# A nanobody against a helix-turn-helix protein

A helical surface that mixes nonpolar and charged side chains poses a chemical problem: a binder must cover the first without depriving the second of water or polar partners. The target here is a helix-turn-helix domain-containing protein from Selenomonadaceae, and the binder is a nanobody. Structures and outcomes alike are computed, with each effect drawn from comparing predicted interfaces rather than from measurement.

Target sequence: MNRIKELRTVKHLTQEELGHILNVQKAAISKYENGRAEPSVDVLKKLSALFGVSSDYILGISPNDTPDASPAPSTAAAPSITPQDRELLRKYHELDQRGRQAVLDTIEREHSYTAPKVEDTGT

Starting nanobody: QVQLQESGGGLVQPGGSLRLSCIASGRTDRINWMGWFRQVPGKERTFVSGIFLSDGSTYYVNSVKGRFTISRDRAKNTVYLQMNSLKPEDTAVYYCAASSFGSIAMYWGQGTQVTVSS

Modelled complex:
Amino acid sequence: MNRIKELRTVKHLTQEELGHILNVQKAAISKYENGRAEPSVDVLKKLSALFGVSSDYILGISPNDTPDASPAPSTAAAPSITPQDRELLRKYHELDQRGRQAVLDTIEREHSYTAPKVEDTGT
Amino acid sequence: QVQLQESGGGLVQPGGSLRLSCIASGRTDRINWMGWFRQVPGKERTFVSGIFLSDGSTYYVNSVKGRFTISRDRAKNTVYLQMNSLKPEDTAVYYCAASSFGSIAMYWGQGTQVTVSS
Repeated sequence: MNRIKELRTVKHLTQEELGHILNVQKAAISKYENGRAEPSVDVLKKLSALFGVSSDYILGISPNDTPDASPAPSTAAAPSITPQDRELLRKYHELDQRGRQAVLDTIEREHSYTAPKVEDTGT
Repeated sequence: QVQLQESGGGLVQPGGSLRLSCIASGRTDRINWMGWFRQVPGKERTFVSGIFLSDGSTYYVNSVKGRFTISRDRAKNTVYLQMNSLKPEDTAVYYCAASSFGSIAMYWGQGTQVTVSS
């Protein structure tokens, strides 16, 4: 089962909004989410770019959201994903909605302690 | 990890033009997609336009095609929305949004008001 509905929902996008972003009909998004149709390669590439995850993760083939298991090192230059990063992401995706939000809140809070100089000097 | 700041909103007469800007700061090197949404009070937020930063592909909702143009300045981490031939129906709060590789959530700006009124 693919992860399109989950990813869309986490991004707070409606089926109509996602359809507009991908230049497909709302009904096509519904069919992809229900498994009644498969997205084309071009649509998968746009989904991967929009959601920031690999096509294999979107299709439910890979349990992690990185391209580490993929044969192409398409993201190696910009993002460097370690085995520790993959384990972190795997555990994150096993959480429920409340747990995922708590992790994101904690990350944002801790990050604000480490980069105070761009917009203000204290926080 | 990414902060978005919109600017360029304001009051304009029908038929006028505005240029919205959205500057991204923080971990901007992983941003894959940026776009604009708008929200009228009491209604759901709707998509306006987006750009994929990997290949420069642009997308627009039908009601703005031919009037709005999304573009980017990669050196400044900035996305623009040129809004021409504005109509009262374009009145809304416009939000910049960005998606980044490795981030689960969408990043959002605080919004900028656009008002088209005679």

Numbering runs sequentially along each chain, not by an antibody convention. Each candidate is a mutant of the best nanobody so far, called the parent sequence.

## M106F

Grafting M106F onto the starting nanobody is predicted to improve its grip on the target. With Met106 in CDR3, the model cannot place the binder reliably. Phe106 rests against the target's Lys11, Leu13 and Leu50, where a flat ring plausibly suits two leucines and the hydrocarbon stem of a lysine. This candidate becomes the parent sequence.

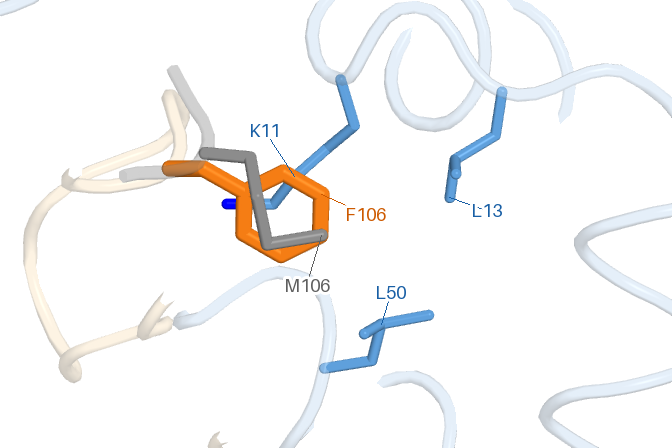
M106F beside the target's Lys11, Leu13 and Leu50, with the old side chain gray, the new one orange and target residues blue. Dashes in these pictures mark polar contacts in a single prediction; the text follows the consensus of the predictions, so the two can differ.

## S99Y

For S99Y, the predicted outcome is a large loss of affinity. Ser99 in CDR3 hydrogen-bonds to the target's Lys11 and the backbone of Leu50, whereas the tyrosine variant has no dependable pose. Tyrosine probably cannot fit its ring here or bring its hydroxyl to the same partners. Serine stays.

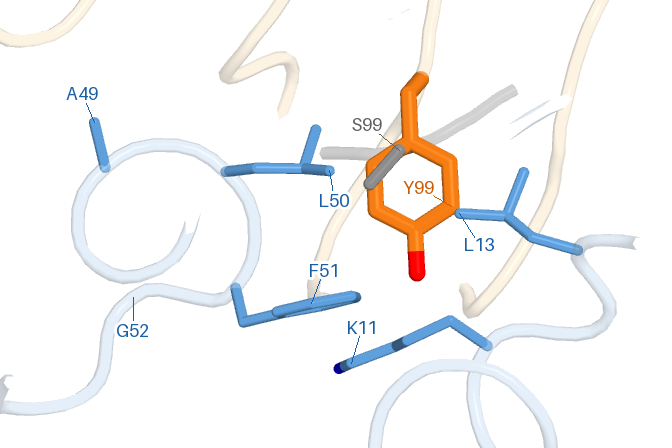
S99Y among target residues including Lys11 and Leu50.

## N32T/S103N

The N32T/S103N variant has higher predicted affinity than the parent sequence. In CDR1, Thr32 keeps the contact that Asn32 makes with the target's Ala49 and adds a hydrogen bond to its backbone. In CDR3, Asn103 grazes the target's Lys11 and Phe51, as serine does, and also Gly52. The pose shifts, and binder Ile104 meets target Leu7. The new bond may help, but neither mutation is tested alone. Both are carried forward.

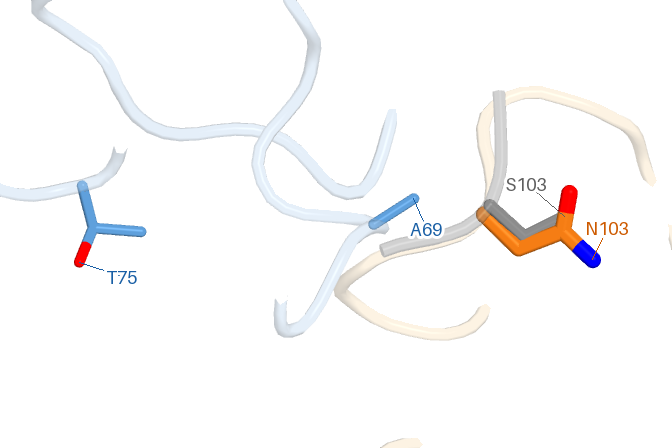
S103N with the target's Ala69 and Thr75.

## F52W/S57N

The model indicates severely impaired binding for F52W/S57N. In CDR2, Phe52 lies against the target's Ile21, Lys46 and Ala49. Tryptophan keeps these contacts, reaches Leu50 and hydrogen-bonds to the Ile21 backbone, while Asn57 loses serine's faint contact with Lys46.

The binder moves, however, separating its Tyr59 from target Leu22 and breaking the backbone hydrogen bond between its Gly102 and target Gly52. Local gains may be outweighed by distant losses, though either mutation could be responsible. Neither is kept.

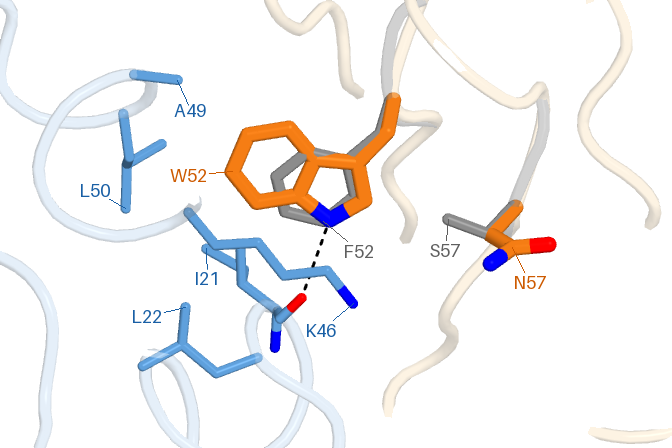
F52W/S57N near the target's Ile21, Lys46 and Leu50, with the old binder laid onto the new pose.

## I104T

I104T yields what is expected to be a tighter binder. Ile104 in CDR3 contacts the target's Leu7, Val10 and Pro67, and its backbone hydrogen-bonds to Lys11. Threonine retains only Leu7 and that bond, so the contacts do not explain the gain. A smaller, more polar side chain may be easier to accommodate. Thr104 joins the parent sequence.

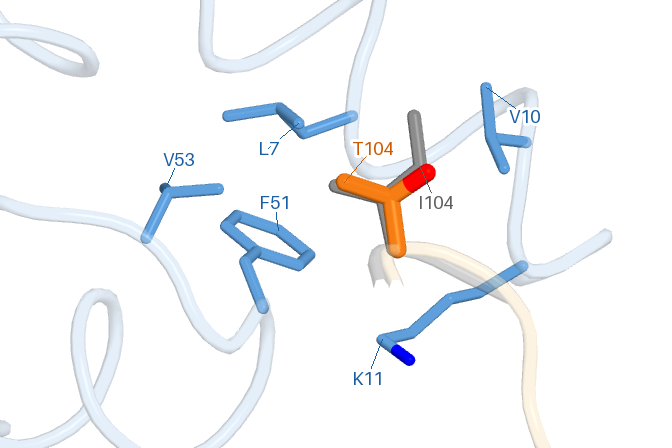
I104T near the target's Leu7, Val10 and Lys11, with the old binder laid onto the new pose.

## F101L/G102P

Introducing F101L/G102P greatly loosens the modelled grip. In CDR3, Leu101 trades phenylalanine's contact with target Ala69 for Gly52 and Pro67. Pro102 only brushes Gly52, losing glycine's backbone hydrogen bond, and the pose shifts, bringing binder Phe52 onto target Leu50. Proline lacks an amide hydrogen and restricts the loop, making it a plausible cause, but its effect is not isolated. The pair is dropped.

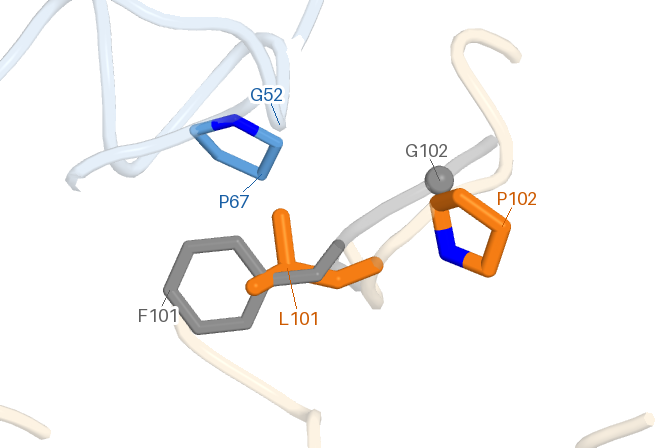
F101L/G102P beside the target's Gly52 and Pro67, with the old binder laid onto the new pose.

## F106L

For F106L, the prediction is a steep fall in affinity. Leucine still touches the target's Lys11 and Leu13 but no longer reaches Leu50. Three other binder contacts disappear: the Phe47 backbone bond to target Glu17, the Gly102 bond to Gly52, and Thr104 against Leu7. The ring seems to steady the wider interface in a way that nonpolar character alone cannot. Phe106 remains.

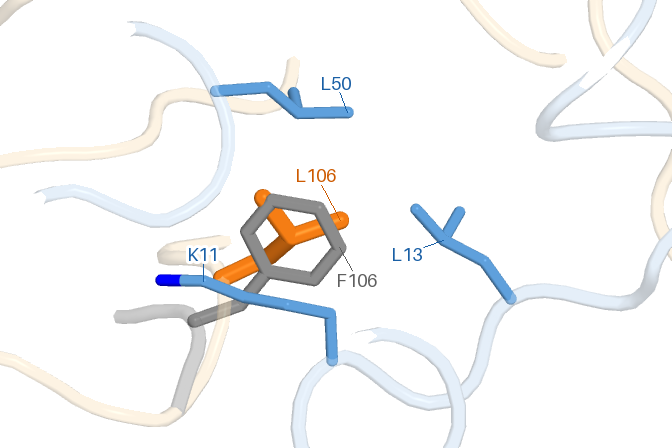
F106L beside the target's Lys11, Leu13 and Leu50.

## R30K

The R30K variant is similar to the parent sequence in computed affinity. Neither arginine nor lysine at this CDR1 position makes lasting contact with the target, and the positive charge is conserved. Arg30 is retained.

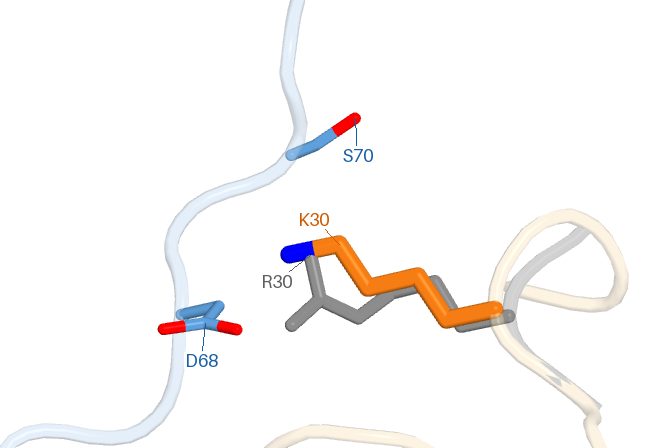
R30K with the target's Asp68 and Ser70.

## F101Y/A105I

The model shows essentially unaltered binding for F101Y/A105I. In CDR3, the ring at 101 exchanges target Ala69 for Gly52, while Ile105, like alanine, only skims the target's Val10 and Lys11. The added bulk apparently finds little to bury, and neither mutation is adopted.

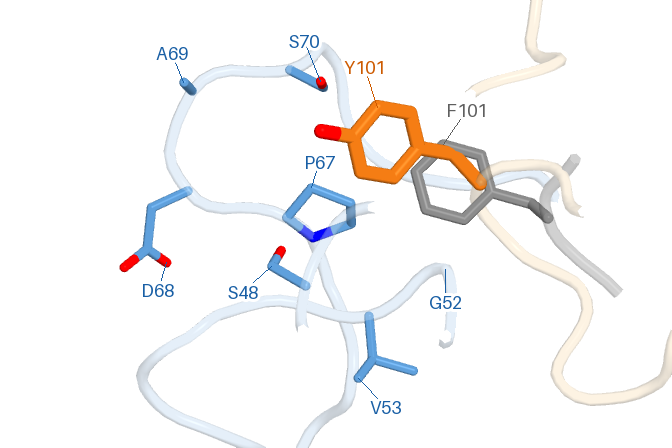
F101Y among target residues including Gly52 and Ala69.

## F106V

F106V yields a far looser binder in the prediction. Where phenylalanine bridges the target's Lys11, Leu13 and Leu50, valine leaves the complex without a reliable pose. Its short, branched side chain probably cannot span the patch. The parent sequence stands.

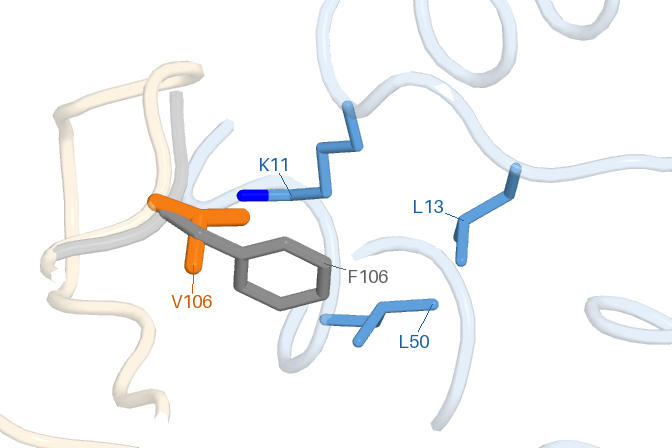
F106V beside the target's Lys11, Leu13 and Leu50, with the variant laid onto the earlier pose.

## F106Y

Placing F106Y in the parent sequence sharply weakens its predicted grip. Tyrosine contacts the target's Lys11 and hydrogen-bonds to its backbone, but leaves Leu13 and Leu50. Binder Phe52 gains Leu50, while binder Trp33 and Tyr59 lose Ile21 and Asn23, respectively. The hydroxyl may draw the ring away from the leucines, suggesting that this site needs a side chain both broad and nonpolar. Phenylalanine is kept.

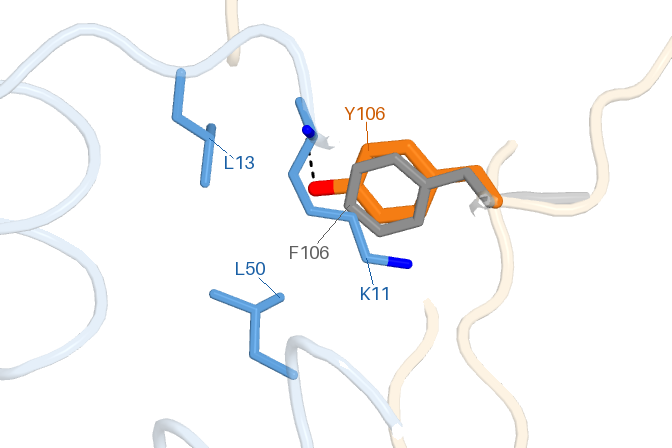
F106Y beside the target's Lys11, Leu13 and Leu50, with the old binder laid onto the new pose.

## T104F

For T104F, the computed outcome is a loss of affinity. The backbone bond to target Lys11 survives, but the ring abandons Leu7 for the target's Val53, Tyr57 and Asp65. The pose shifts, and binder Phe52 meets target Leu50. Since threonine also outperforms isoleucine, nonpolar bulk seems unhelpful at this position. Thr104 stays.

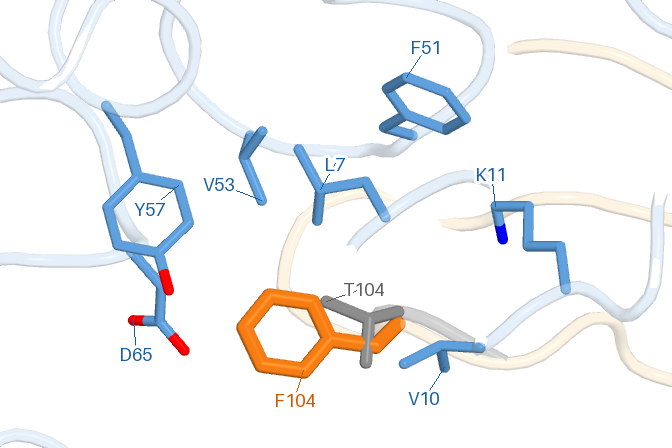
T104F among target residues including Leu7, Val53, Tyr57 and Asp65, with the old binder laid onto the new pose.

## R27Y

The R27Y variant is close to the parent sequence in predicted affinity. The pose moves, but neither side chain at this CDR1 position engages the target steadily, which probably explains why trading a charge for a ring matters little. The mutation is not retained.

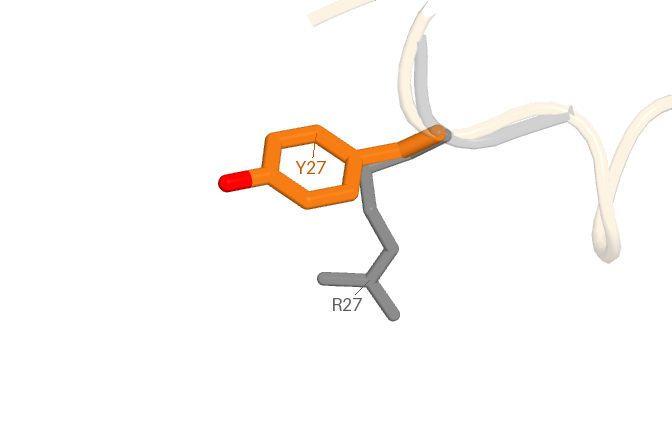
R27Y, with the old binder laid onto the new pose and no target residue close enough to draw.

## Y59G

The model indicates greatly improved binding for Y59G. Tyr59 in CDR2 lies against the target's Ile21, Leu22 and Asn23 and hydrogen-bonds to Lys46, whereas glycine only grazes His20 and Asn23.

The binder then settles differently: its Phe52 gains target Leu22 and Leu50, and its Ser57 takes over hydrogen bonding to Lys46. Despite its own contacts, tyrosine may be holding CDR2 away from a better fit. Gly59 enters the parent sequence.

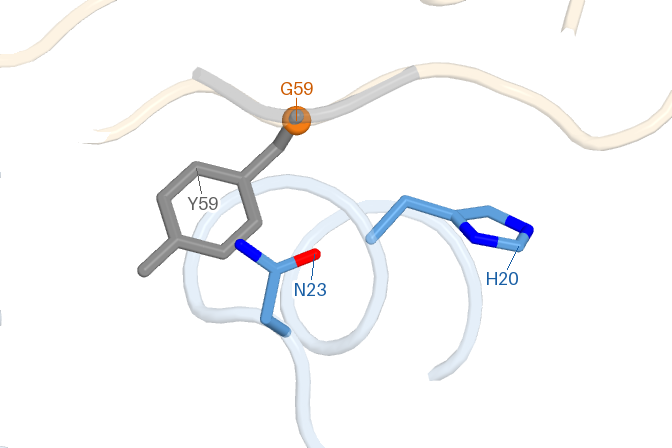
Y59G beside the target's His20 and Asn23, with the old binder laid onto the new pose.

## R30V

R30V yields a binder predicted to be about equivalent to the parent sequence. The pose shifts, but valine, like arginine and lysine, finds no steady partner on the target. Charge here seems dispensable, and Arg30 remains.

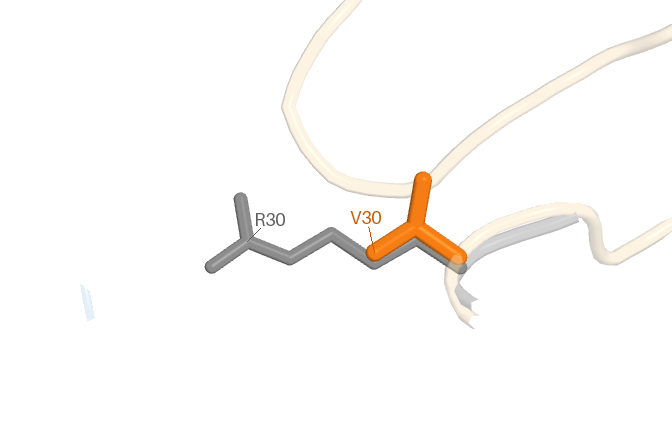
R30V, with the old binder laid onto the new pose and no target residue close enough to draw.

## The resulting design

The best design carries N32T/Y59G/S103N/I104T/M106F. Its interface is confidently modelled, and its predicted binding is far stronger than that of the starting nanobody.

Final sequence: QVQLQESGGGLVQPGGSLRLSCIASGRTDRITWMGWFRQVPGKERTFVSGIFLSDGSTGYVNSVKGRFTISRDRAKNTVYLQMNSLKPEDTAVYYCAASSFGNTAFYWGQGTQVTVSS

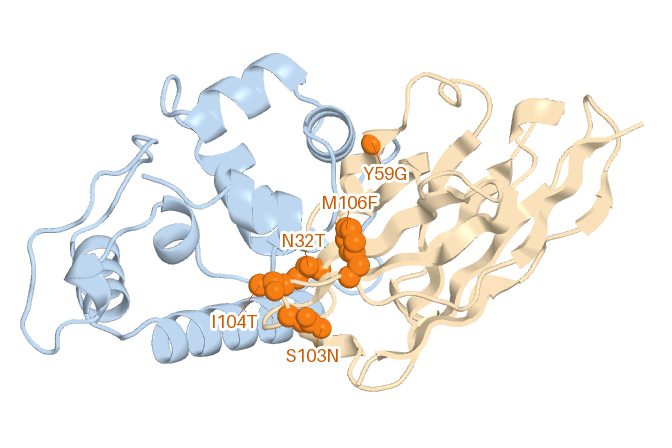
The whole final complex, with the target pale blue, the binder pale orange and side chains that differ from the start as orange spheres.

## What this target wants from a binder

The predictions favor aromatic coverage of two neighboring patches. Binder Phe106 spans the target's Lys11, Leu13 and Leu50, and methionine, leucine, valine and tyrosine all do worse there. Binder Phe52 covers the target's Ile21, Leu22, Lys46, Ala49 and Leu50. The nanobody's Trp33, Phe37 and Phe47 add further packing, though they are never varied.

Around these rings, the predictions favor small residues. Binder Thr32, Ser57 and Ser99 hydrogen-bond to the target's Ala49 backbone, Lys46 and Leu50 backbone, respectively. Glycine does better than tyrosine at binder position 59, and threonine better than larger nonpolar residues at 104.

The binder's backbone also carries the modelled interface: Gly102 bonds to target Gly52, Thr104 and Ala105 to Lys11, and Phe47, Thr58 and Tyr60 to Glu17, Asn23 and His20, respectively. Binder positions 27 and 30 appear tolerant, while the possible repulsion between binder Asp55 and target Asp42 is untested.

The predictions argue against bulky side chains at binder positions 59, 99 and 104, against replacing Phe106, and against the pairs F52W/S57N and F101L/G102P. They favor side chains that let their neighbors fit, even at the cost of their own contacts.